# Mutating a minibinder against a limonene-1,2-epoxide hydrolase domain

The surface this binder covers is largely hydrophobic. Much of it is a run of helices and loops near the end of the target chain, rich in methionine, alanine and other nonpolar residues. Beside it lie a strand bearing an arginine and a patch of mixed polar and aromatic side chains. The target is a limonene-1,2-epoxide hydrolase domain-containing protein from Alphaproteobacteria, and its partner is an 82-residue minibinder.

Target sequence: MAFLDAFHVAGTPDFAGLAAYFAEDGYYQPLVPATERMVGRAAIASALEKQYQTYYECACEIHASAAMGRFVFTERTDHVTLYAGDRKVGSRVCAVFEFNDHGDIAGWREYWDTGDVMRQMGISAEALAAAM

Starting binder: SLKEAKRLKRQLLKALIEQVNLIENGFNKEEFEKASQEFEDTAKELKEKGLGSVLDDKIKNDGFEFSIEEAVQMFQFMGSFF

A model of the two together, with the target as the first chain:
């Protein structure tokens, strides 16, 4: 939970500090199964910094969470404001966090719907083709 | 010319459609970046020919409205997760 709060505060995140929540060999997978896993603190920090370049507000709305052993499961909505036309988008995300014996994040993987996000932005192949 | 602006606009839109297909049907980073490069090259040609206002053209879909330039930025957002 502290990790999500640290990532979703206003202003520019401390990406190195966010990566430090992870084990040194920990992974981040932004979308299961479509994306690869970014492994290691440097790769994770870079991935989060790249994402942050496209929006300037992010508010985390947690709907539910549960813990089972070394796993924490969350359902949340990330409310972001894109630089692109100051558009507001809400992404409903289910996340799994795996922790090691030291309390570090060994893995963070996320499940969400790219189609839903694109629909909120008004993007579809049909709309683009119709503009041709 | 108007004909040339329309042709180049179609090239921009084809590149964006490829990016939609990659996100929806099987992402390939190399192909996504290739489509992005094709967009940049076409946009550069538009600007060189004095046709840069094409990037401000609006696309409408079910009550949504965005420019071609805004669409590129939205695809930068989507691509940042891959």
């Amino acid at each position: 939970m502290a990790f999500l709060d640290a990532f979703h505060v206003a202003g520019t995140p401390d990406f190195a500090g966010l990566a430090a929540y992870f084990a040194e060999d920990g992974y981040y997978q932004p979308l299961v199964p479509a994306t690869e896993r970014m492994v290691g603190r440097a790769a994770i920090a870079s991935a989060l910094e790249k994402q942050y370049q496209t929006y300037y507000e992010c508010a985390c709305e947690i709907h539910a969470s549960a813990a089972m052993g070394r796993f924490v499961f969350t359902e949340r909505t990330d409310h972001v404001t894109l630089y692109a036309g100051d558009r507001k988008v809400g992404s409903r995300v289910c996340a799994v966090f795996e922790f090691n014996d030291h309390g570090d994040i060994a893995g963070w993987r996320e499940y969400w719907d790219t189609g839903d996000v694109m629909r909120q932005m008004g993007i579809s192949a049909e709309a683009l083709a119709a503009a041709m | 010319s108007l004909k040339e602006a329309k042709r180049l606009k179609r090239q921009l839109l084809k590149a964006l459609i490829e990016q939609v297909n990659l996100i929806e049907n099987g992402f390939n980073k190399e192909e996504f970046e290739k489509a992005s490069q094709e967009f940049e090259d076409t946009a550069k040609e538009l600007k060189e020919k004095g046709l840069g206002s094409v990037l401000d053209d609006k696309i409408k879909n079910d009550g949504f409205e965005f420019s071609i330039e805004e669409a590129v930025q939205m695809f930068q957002f989507m691509g940042s997760f891959f």

Every structure and binding outcome here is a computed prediction, with nothing measured. Each design mutates the incumbent, the best binder so far, and its mutations carry forward only if it takes the incumbent's place.

## K14G

K14G, in the binder's first helix, has a neutral influence on predicted binding. Lys14 lies against target Met132, which glycine only grazes. That side-chain contact appears to be dispensable.

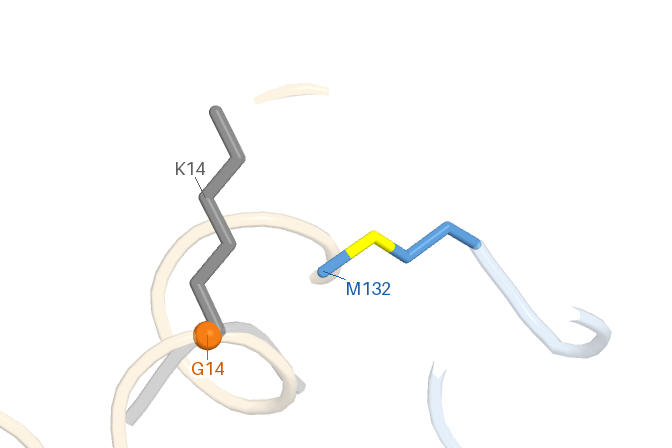
K14G beside target Met132, with the old side chain in gray, the new residue in orange and the target's residues in blue. These views use one predicted model apiece and draw its polar contacts as dashes; the description keeps to bonds found in a majority of the models.

## M74I/F81M

The predicted outcome of M74I/F81M, both in the binder's fourth helix, is a loss of binding. Ile74 keeps methionine's contacts with target Met121 and Ile123. Met81 still meets target Gln51 and Trp112 but gives up Pro30, which the phenylalanine ring reaches. The missing ring could be responsible, as could a β-branched isoleucine within a helix, and this design cannot separate the two.

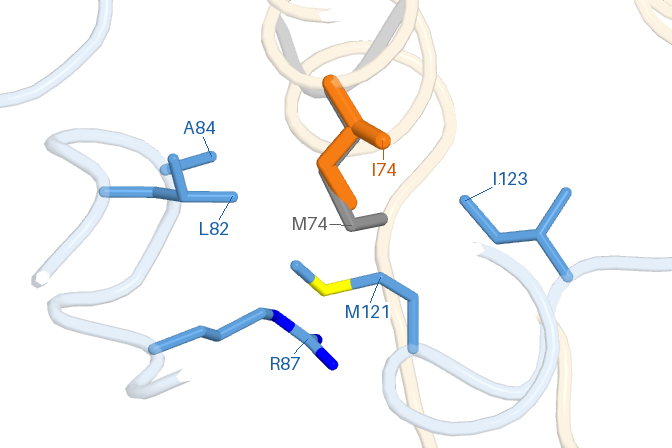
M74I among target Leu82, Ala84, Arg87, Met121 and Ile123.

## S80R

When S80R is modeled, the complex is destabilized. Ser80, near the end of the binder's fourth helix, sits against target Lys50 and Gln51, and arginine extends to Thr54 as well. Elsewhere, binder Glu65 loses its backbone hydrogen bond to target Arg87. A long, positive side chain may be a poor neighbor for the target's lysine, despite the added contact.

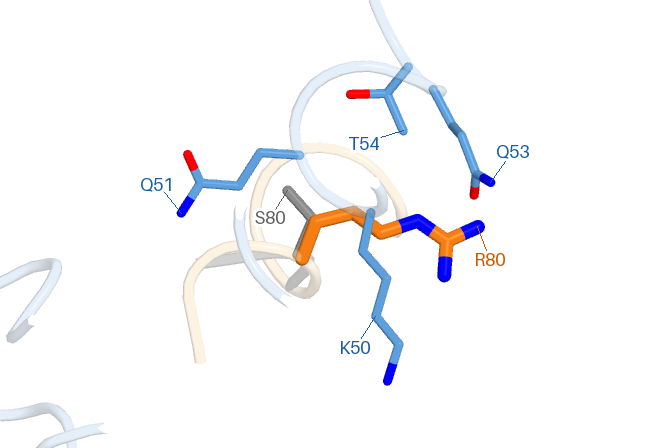
S80R with target Lys50, Gln51, Gln53 and Thr54.

## E24H

E24H leaves predicted binding about as it is. At this first-helix position, glutamate and histidine both rest against target Met118. The negative charge has no salt-bridge partner, which may be why it is not missed.

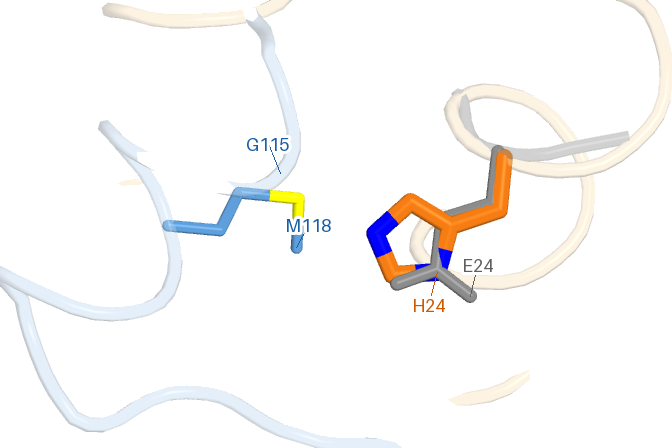
E24H near target Gly115 and Met118.

## E24I

After E24I, the binder is expected to bind much as before. Isoleucine lets go of target Met118 and only brushes Thr114 and Gly115, while binder Ile23 gains a backbone hydrogen bond to target Thr114. A more hydrophobic residue apparently offers little when it has so little to lean on.

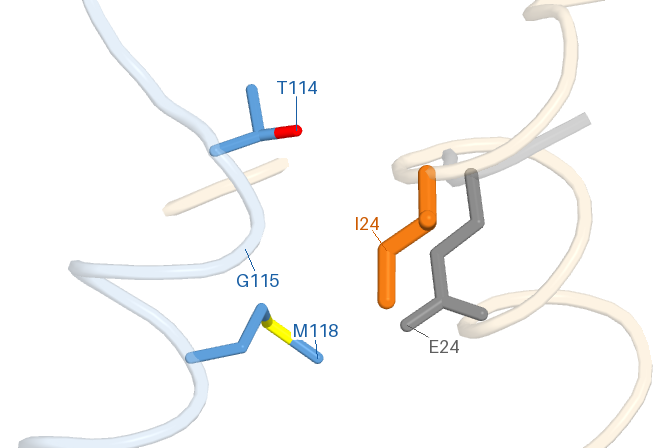
E24I with target Thr114, Gly115 and Met118.

## F82Y

F82Y, at the binder's last residue, is about neutral for predicted binding. Phenylalanine touches target Leu31 and Thr35, whereas tyrosine keeps only Thr35. The end of the chain seems able to absorb both the added hydroxyl and the lost contact.

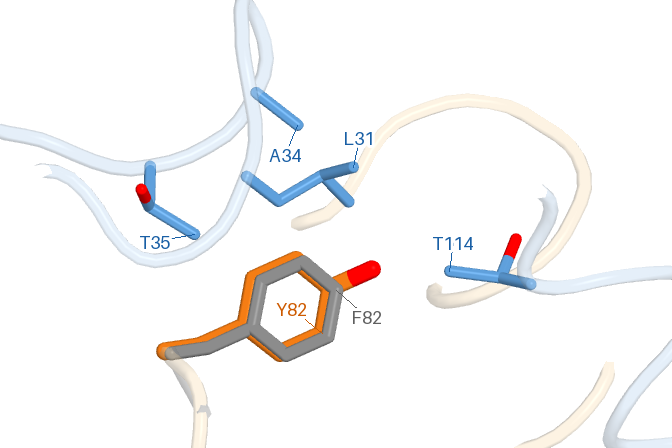
F82Y with target Leu31, Ala34, Thr35 and Thr114.

## M74W

For modeled engagement of the target, M74W brings no real change. Tryptophan retains methionine's contacts with target Met121 and Ile123 and adds Trp112, Val117 and Met118. Meanwhile, binder Ile23 parts from target Met118, and binder Phe64 from target Met121. There is evidently room for a large ring, but its gains may be offset by these losses.

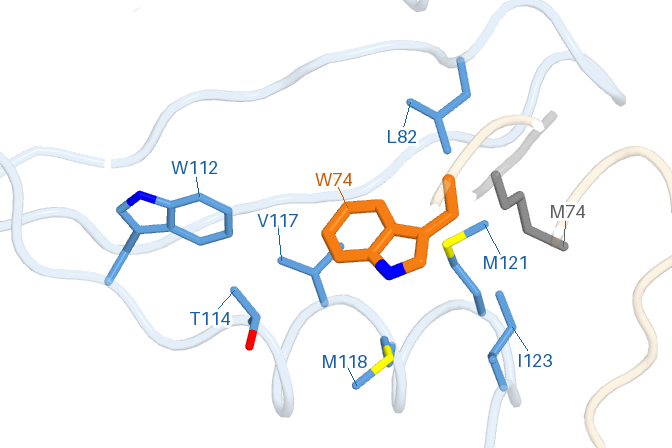
M74W among target Trp112, Val117, Met118, Met121 and Ile123.

## F64V

With F64V, the modeled complex is stabilized, and this design becomes the incumbent. On the binder's second strand, Phe64 lies over target Gln120, Met121 and Gly122. Valine keeps the latter two, and nearby binder Phe66 now reaches target Leu128. Valine's β-branched shape suits a strand, and its smaller size may let this segment settle more comfortably against the target.

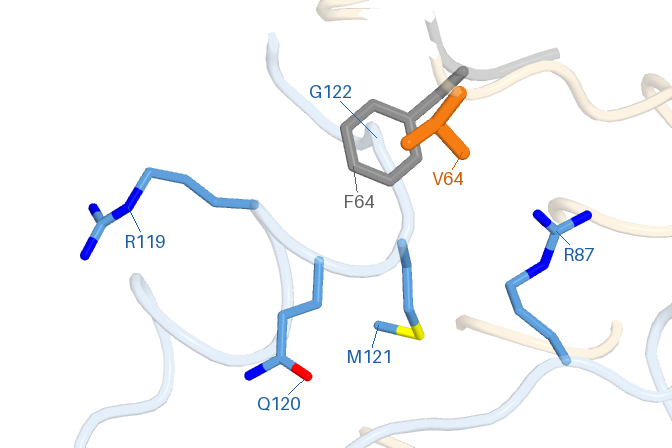
F64V with target Arg87, Arg119, Gln120, Met121 and Gly122.

## L13F

L13F greatly weakens predicted binding. Leu13, in the binder's first helix, meets target Ala131 and Met132. Phenylalanine keeps both and adds Leu128, while binder Phe66 shifts from target Leu128 to Ile123. The ring may crowd a space that leucine already fills, though the contacts alone do not explain so large a loss.

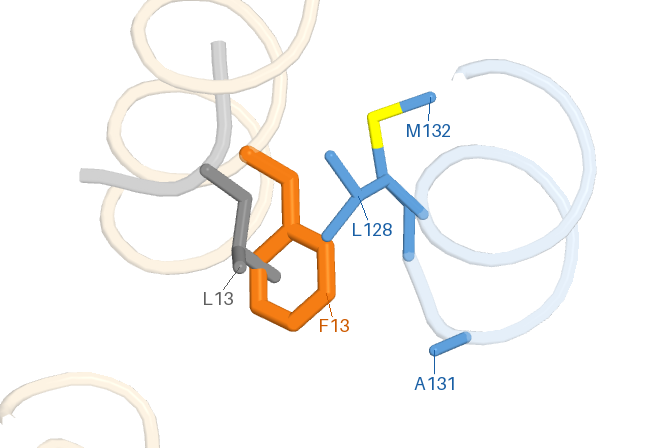
L13F against target Leu128, Ala131 and Met132.

## E31K

After E31K, predicted affinity stays about the same. Neither glutamate nor lysine makes lasting contact with the target from this spot in the binder's second helix, so the charge reversal probably goes unfelt at the interface.

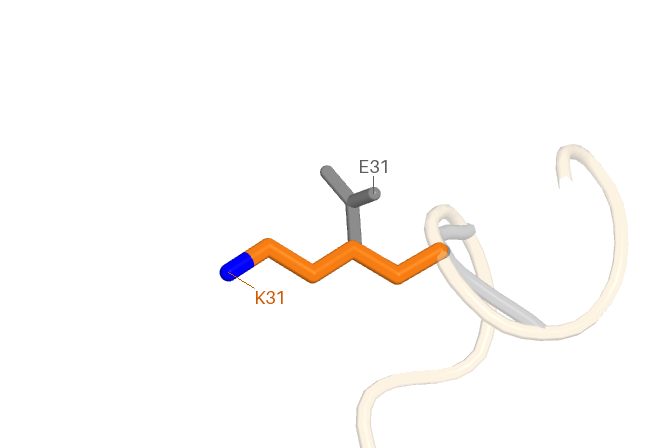
E31K, with no target residue near enough to be drawn.

## E65N

E65N, in the binder's second strand, disfavors binding in the model. Both residues make the same backbone hydrogen bond to target Arg87, so the contacts do not account for the result. Glutamate may provide a longer-range attraction to that arginine, or asparagine may suit the strand less well.

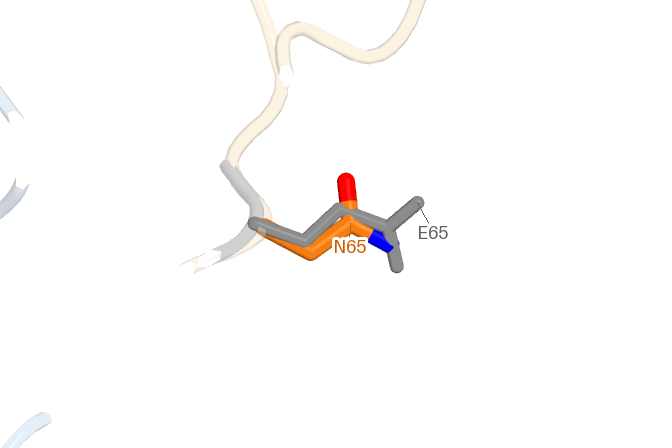
A close-up of E65N, with no target residue drawn.

## M74R

The computed outcome of M74R is a large loss of binding. In the incumbent, Met74 nestles against target Arg87, Met121 and Ile123. Arginine keeps those neighbors and even hydrogen bonds to the backbone of Met121, but it brings a positive charge close to Arg87. Binder Glu65 also loses its backbone bond to that target arginine. Since the bulkier tryptophan is tolerated here, charge is a likelier cause than size.

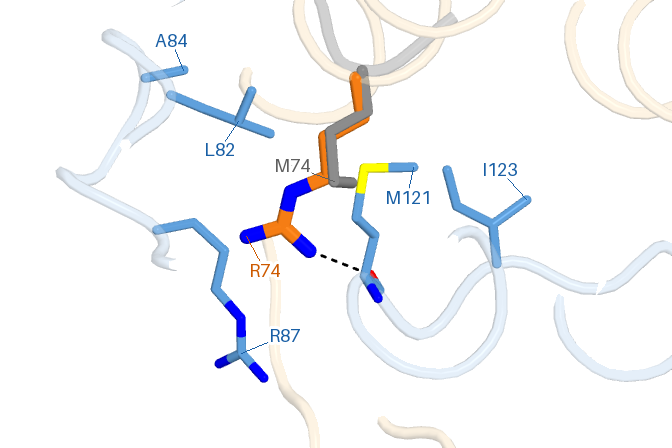
M74R among target Leu82, Ala84, Arg87, Met121 and Ile123.

## E24N/I59Y

When E24N/I59Y is modeled, the complex is strongly destabilized. Binder Asn24 only skims target Thr114 and Met118, where glutamate rests on Met118. In the binder's first strand, Tyr59 touches target Ala131 just as isoleucine does. The tolerance of position 24 for histidine and isoleucine casts some suspicion on the tyrosine, but neither mutation is tested alone and the contacts show no clear cause.

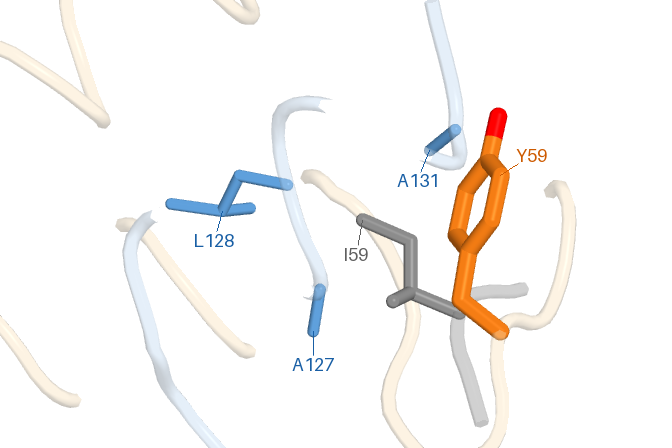
I59Y beside target Ala127, Leu128 and Ala131.

## L16Y

L16Y sharply weakens predicted binding. Leu16 meets target Leu128 from the binder's first helix, and tyrosine reaches Ile123 too. However, binder Val64 loses touch with target Met121, and binder Phe66 with target Leu128. As at position 13, an aromatic ring in place of leucine may disturb the surrounding packing, here also bringing a hydroxyl into nonpolar surroundings.

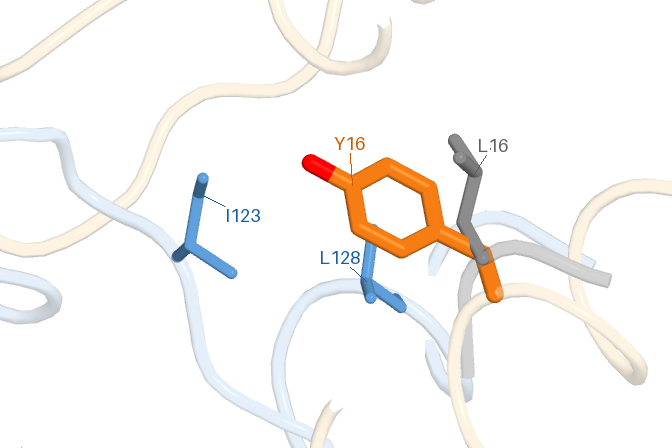
L16Y against target Ile123 and Leu128.

## M78Y

After M78Y, the binder is expected to bind more loosely. Met78 projects from its fourth helix into a pocket formed by target Trp112, Thr114, Val117, Met118 and Met121. Tyrosine gains hydrogen bonds to the backbone of Thr114 and Met118 but loses Val117 and Met121. Flexible methionine probably follows this mostly hydrophobic surface better than a rigid ring, and the new bonds do not seem to compensate.

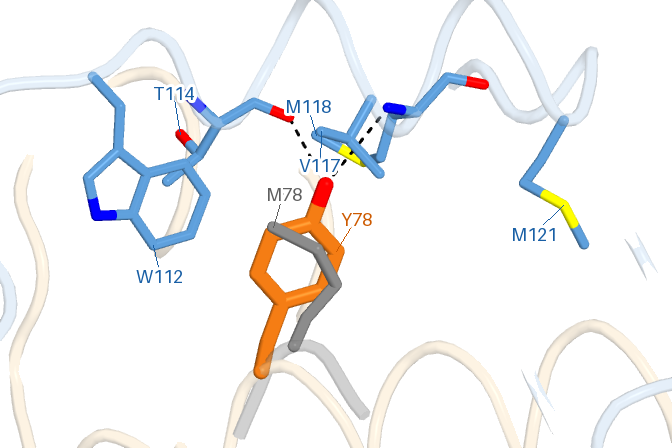
M78Y among target Trp112, Thr114, Val117, Met118 and Met121.

## M74L

M74L has a neutral influence on computed binding. Leucine preserves the contacts with target Met121 and Ile123 and trades Arg87 for Ala84. Together with the tryptophan and arginine designs, this suggests that binder position 74 accepts several shapes of nonpolar side chain.

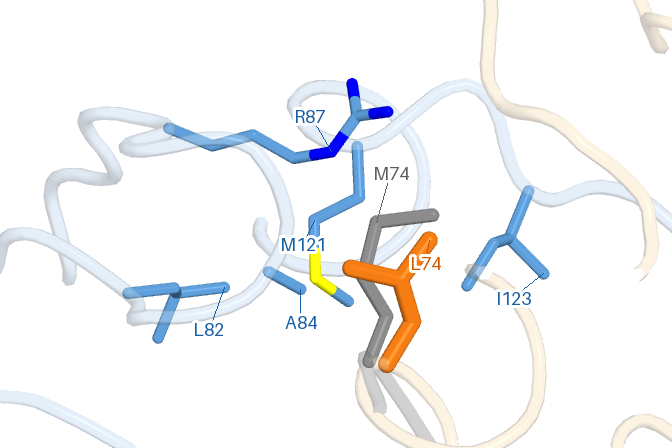
M74L with target Leu82, Ala84, Arg87, Met121 and Ile123.

## E70A

The predicted result of E70A is poorer engagement of the target. Glu70, in the binder's fourth helix, forms a salt bridge with target Arg87, whereas alanine makes only glancing contact with target Ala84. Binder Met74 also loses its contact with the arginine. Removal of the charge pair is the simplest explanation.

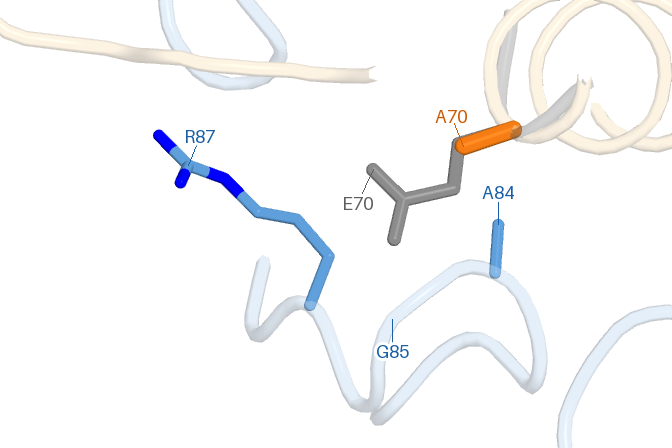
E70A near target Ala84, Gly85 and Arg87.

## V20Y/S80G

V20Y/S80G stabilizes the modeled complex, and both mutations join F64V in the incumbent. In the binder's first helix, Val20 hardly reaches target Ile123, Ala125 and Leu128, while tyrosine lies against Met118, Ile123, Ser124 and Ala125. Binder Gly80 largely gives up serine's contacts with target Lys50 and Gln51. Binder Glu24 also gains hydrogen bonds to target Thr114 and the backbone of Gly115.

The tyrosine plausibly fills space that valine leaves empty. Glycine could also help, at a position where the much larger arginine fares poorly, so the credit belongs to the pair.

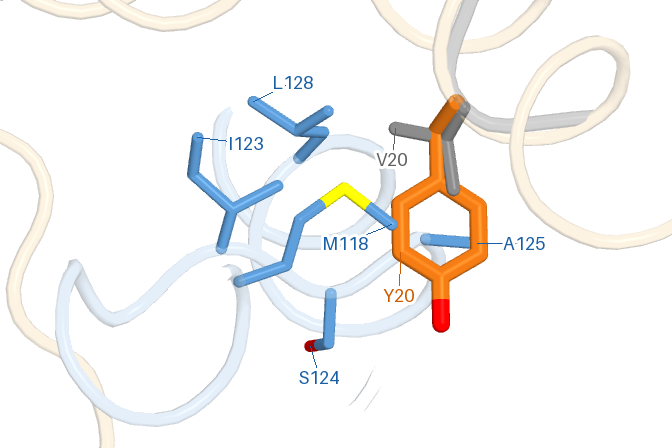
V20Y with target Met118, Ile123, Ser124, Ala125 and Leu128.

## F75L

F75L strengthens predicted binding and is carried into the incumbent. Phe75, in the binder's fourth helix, contacts target Ile123 and Leu128, while leucine contacts Ile123 and Met118. Binder Tyr20 touches that same pair, so the smaller side chain may fit better alongside it.

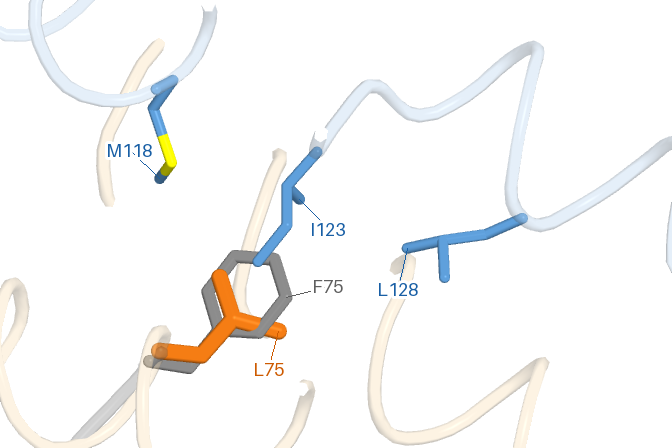
F75L against target Met118, Ile123 and Leu128.

## V20Y/F64V/F75L/S80G

The best design of the series combines V20Y, F64V, F75L and S80G. Its predicted binding is far better than the starting binder's, and its interface is modeled with confidence.

Final binder: SLKEAKRLKRQLLKALIEQYNLIENGFNKEEFEKASQEFEDTAKELKEKGLGSVLDDKIKNDGVEFSIEEAVQMLQFMGGFF

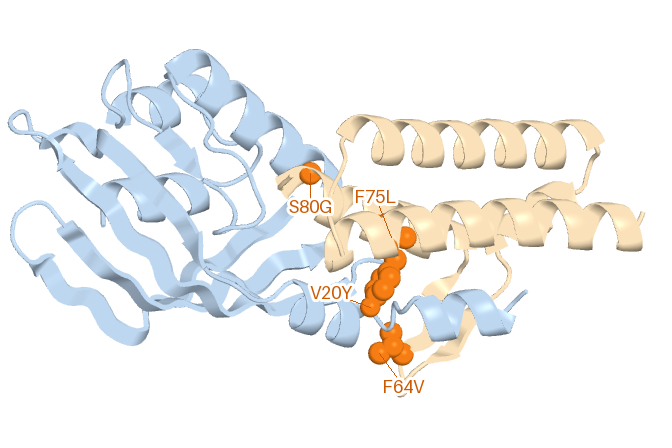
The whole final complex, with the target in pale blue, the binder in pale orange and the side chains that differ from the start as orange spheres.

## What this target wants from a binder

The predictions favor closely fitted nonpolar side chains along the target stretch from Trp112 to Met132. In the binder's first helix, that means leucine at 13 and 16, facing target Leu128, Ala131 and Met132. Tyrosine at 20 is favored in combination with glycine at 80. In the fourth helix, the preference is for methionine at 78, leucine at 75, and methionine, leucine or tryptophan at 74, together covering target Met118, Met121 and Ile123. Binder Phe77 and Phe81 extend the interface, although neither is varied alone.

Around target Arg87, the models favor glutamate at binder position 70 for the salt bridge and glutamate over asparagine at 65, with a compact valine at 64 beside target Gly122. Binder positions 14, 24, 31 and 82 tolerate the single mutations tried.

The predictions argue against arginine at binder positions 74 and 80, close to the target's own positive charges, and against the aromatic replacements tried at 13, 16 and 78. Each of these makes new contacts yet lowers predicted affinity, which suggests that fit and charge matter more here than how much of the target a side chain can reach.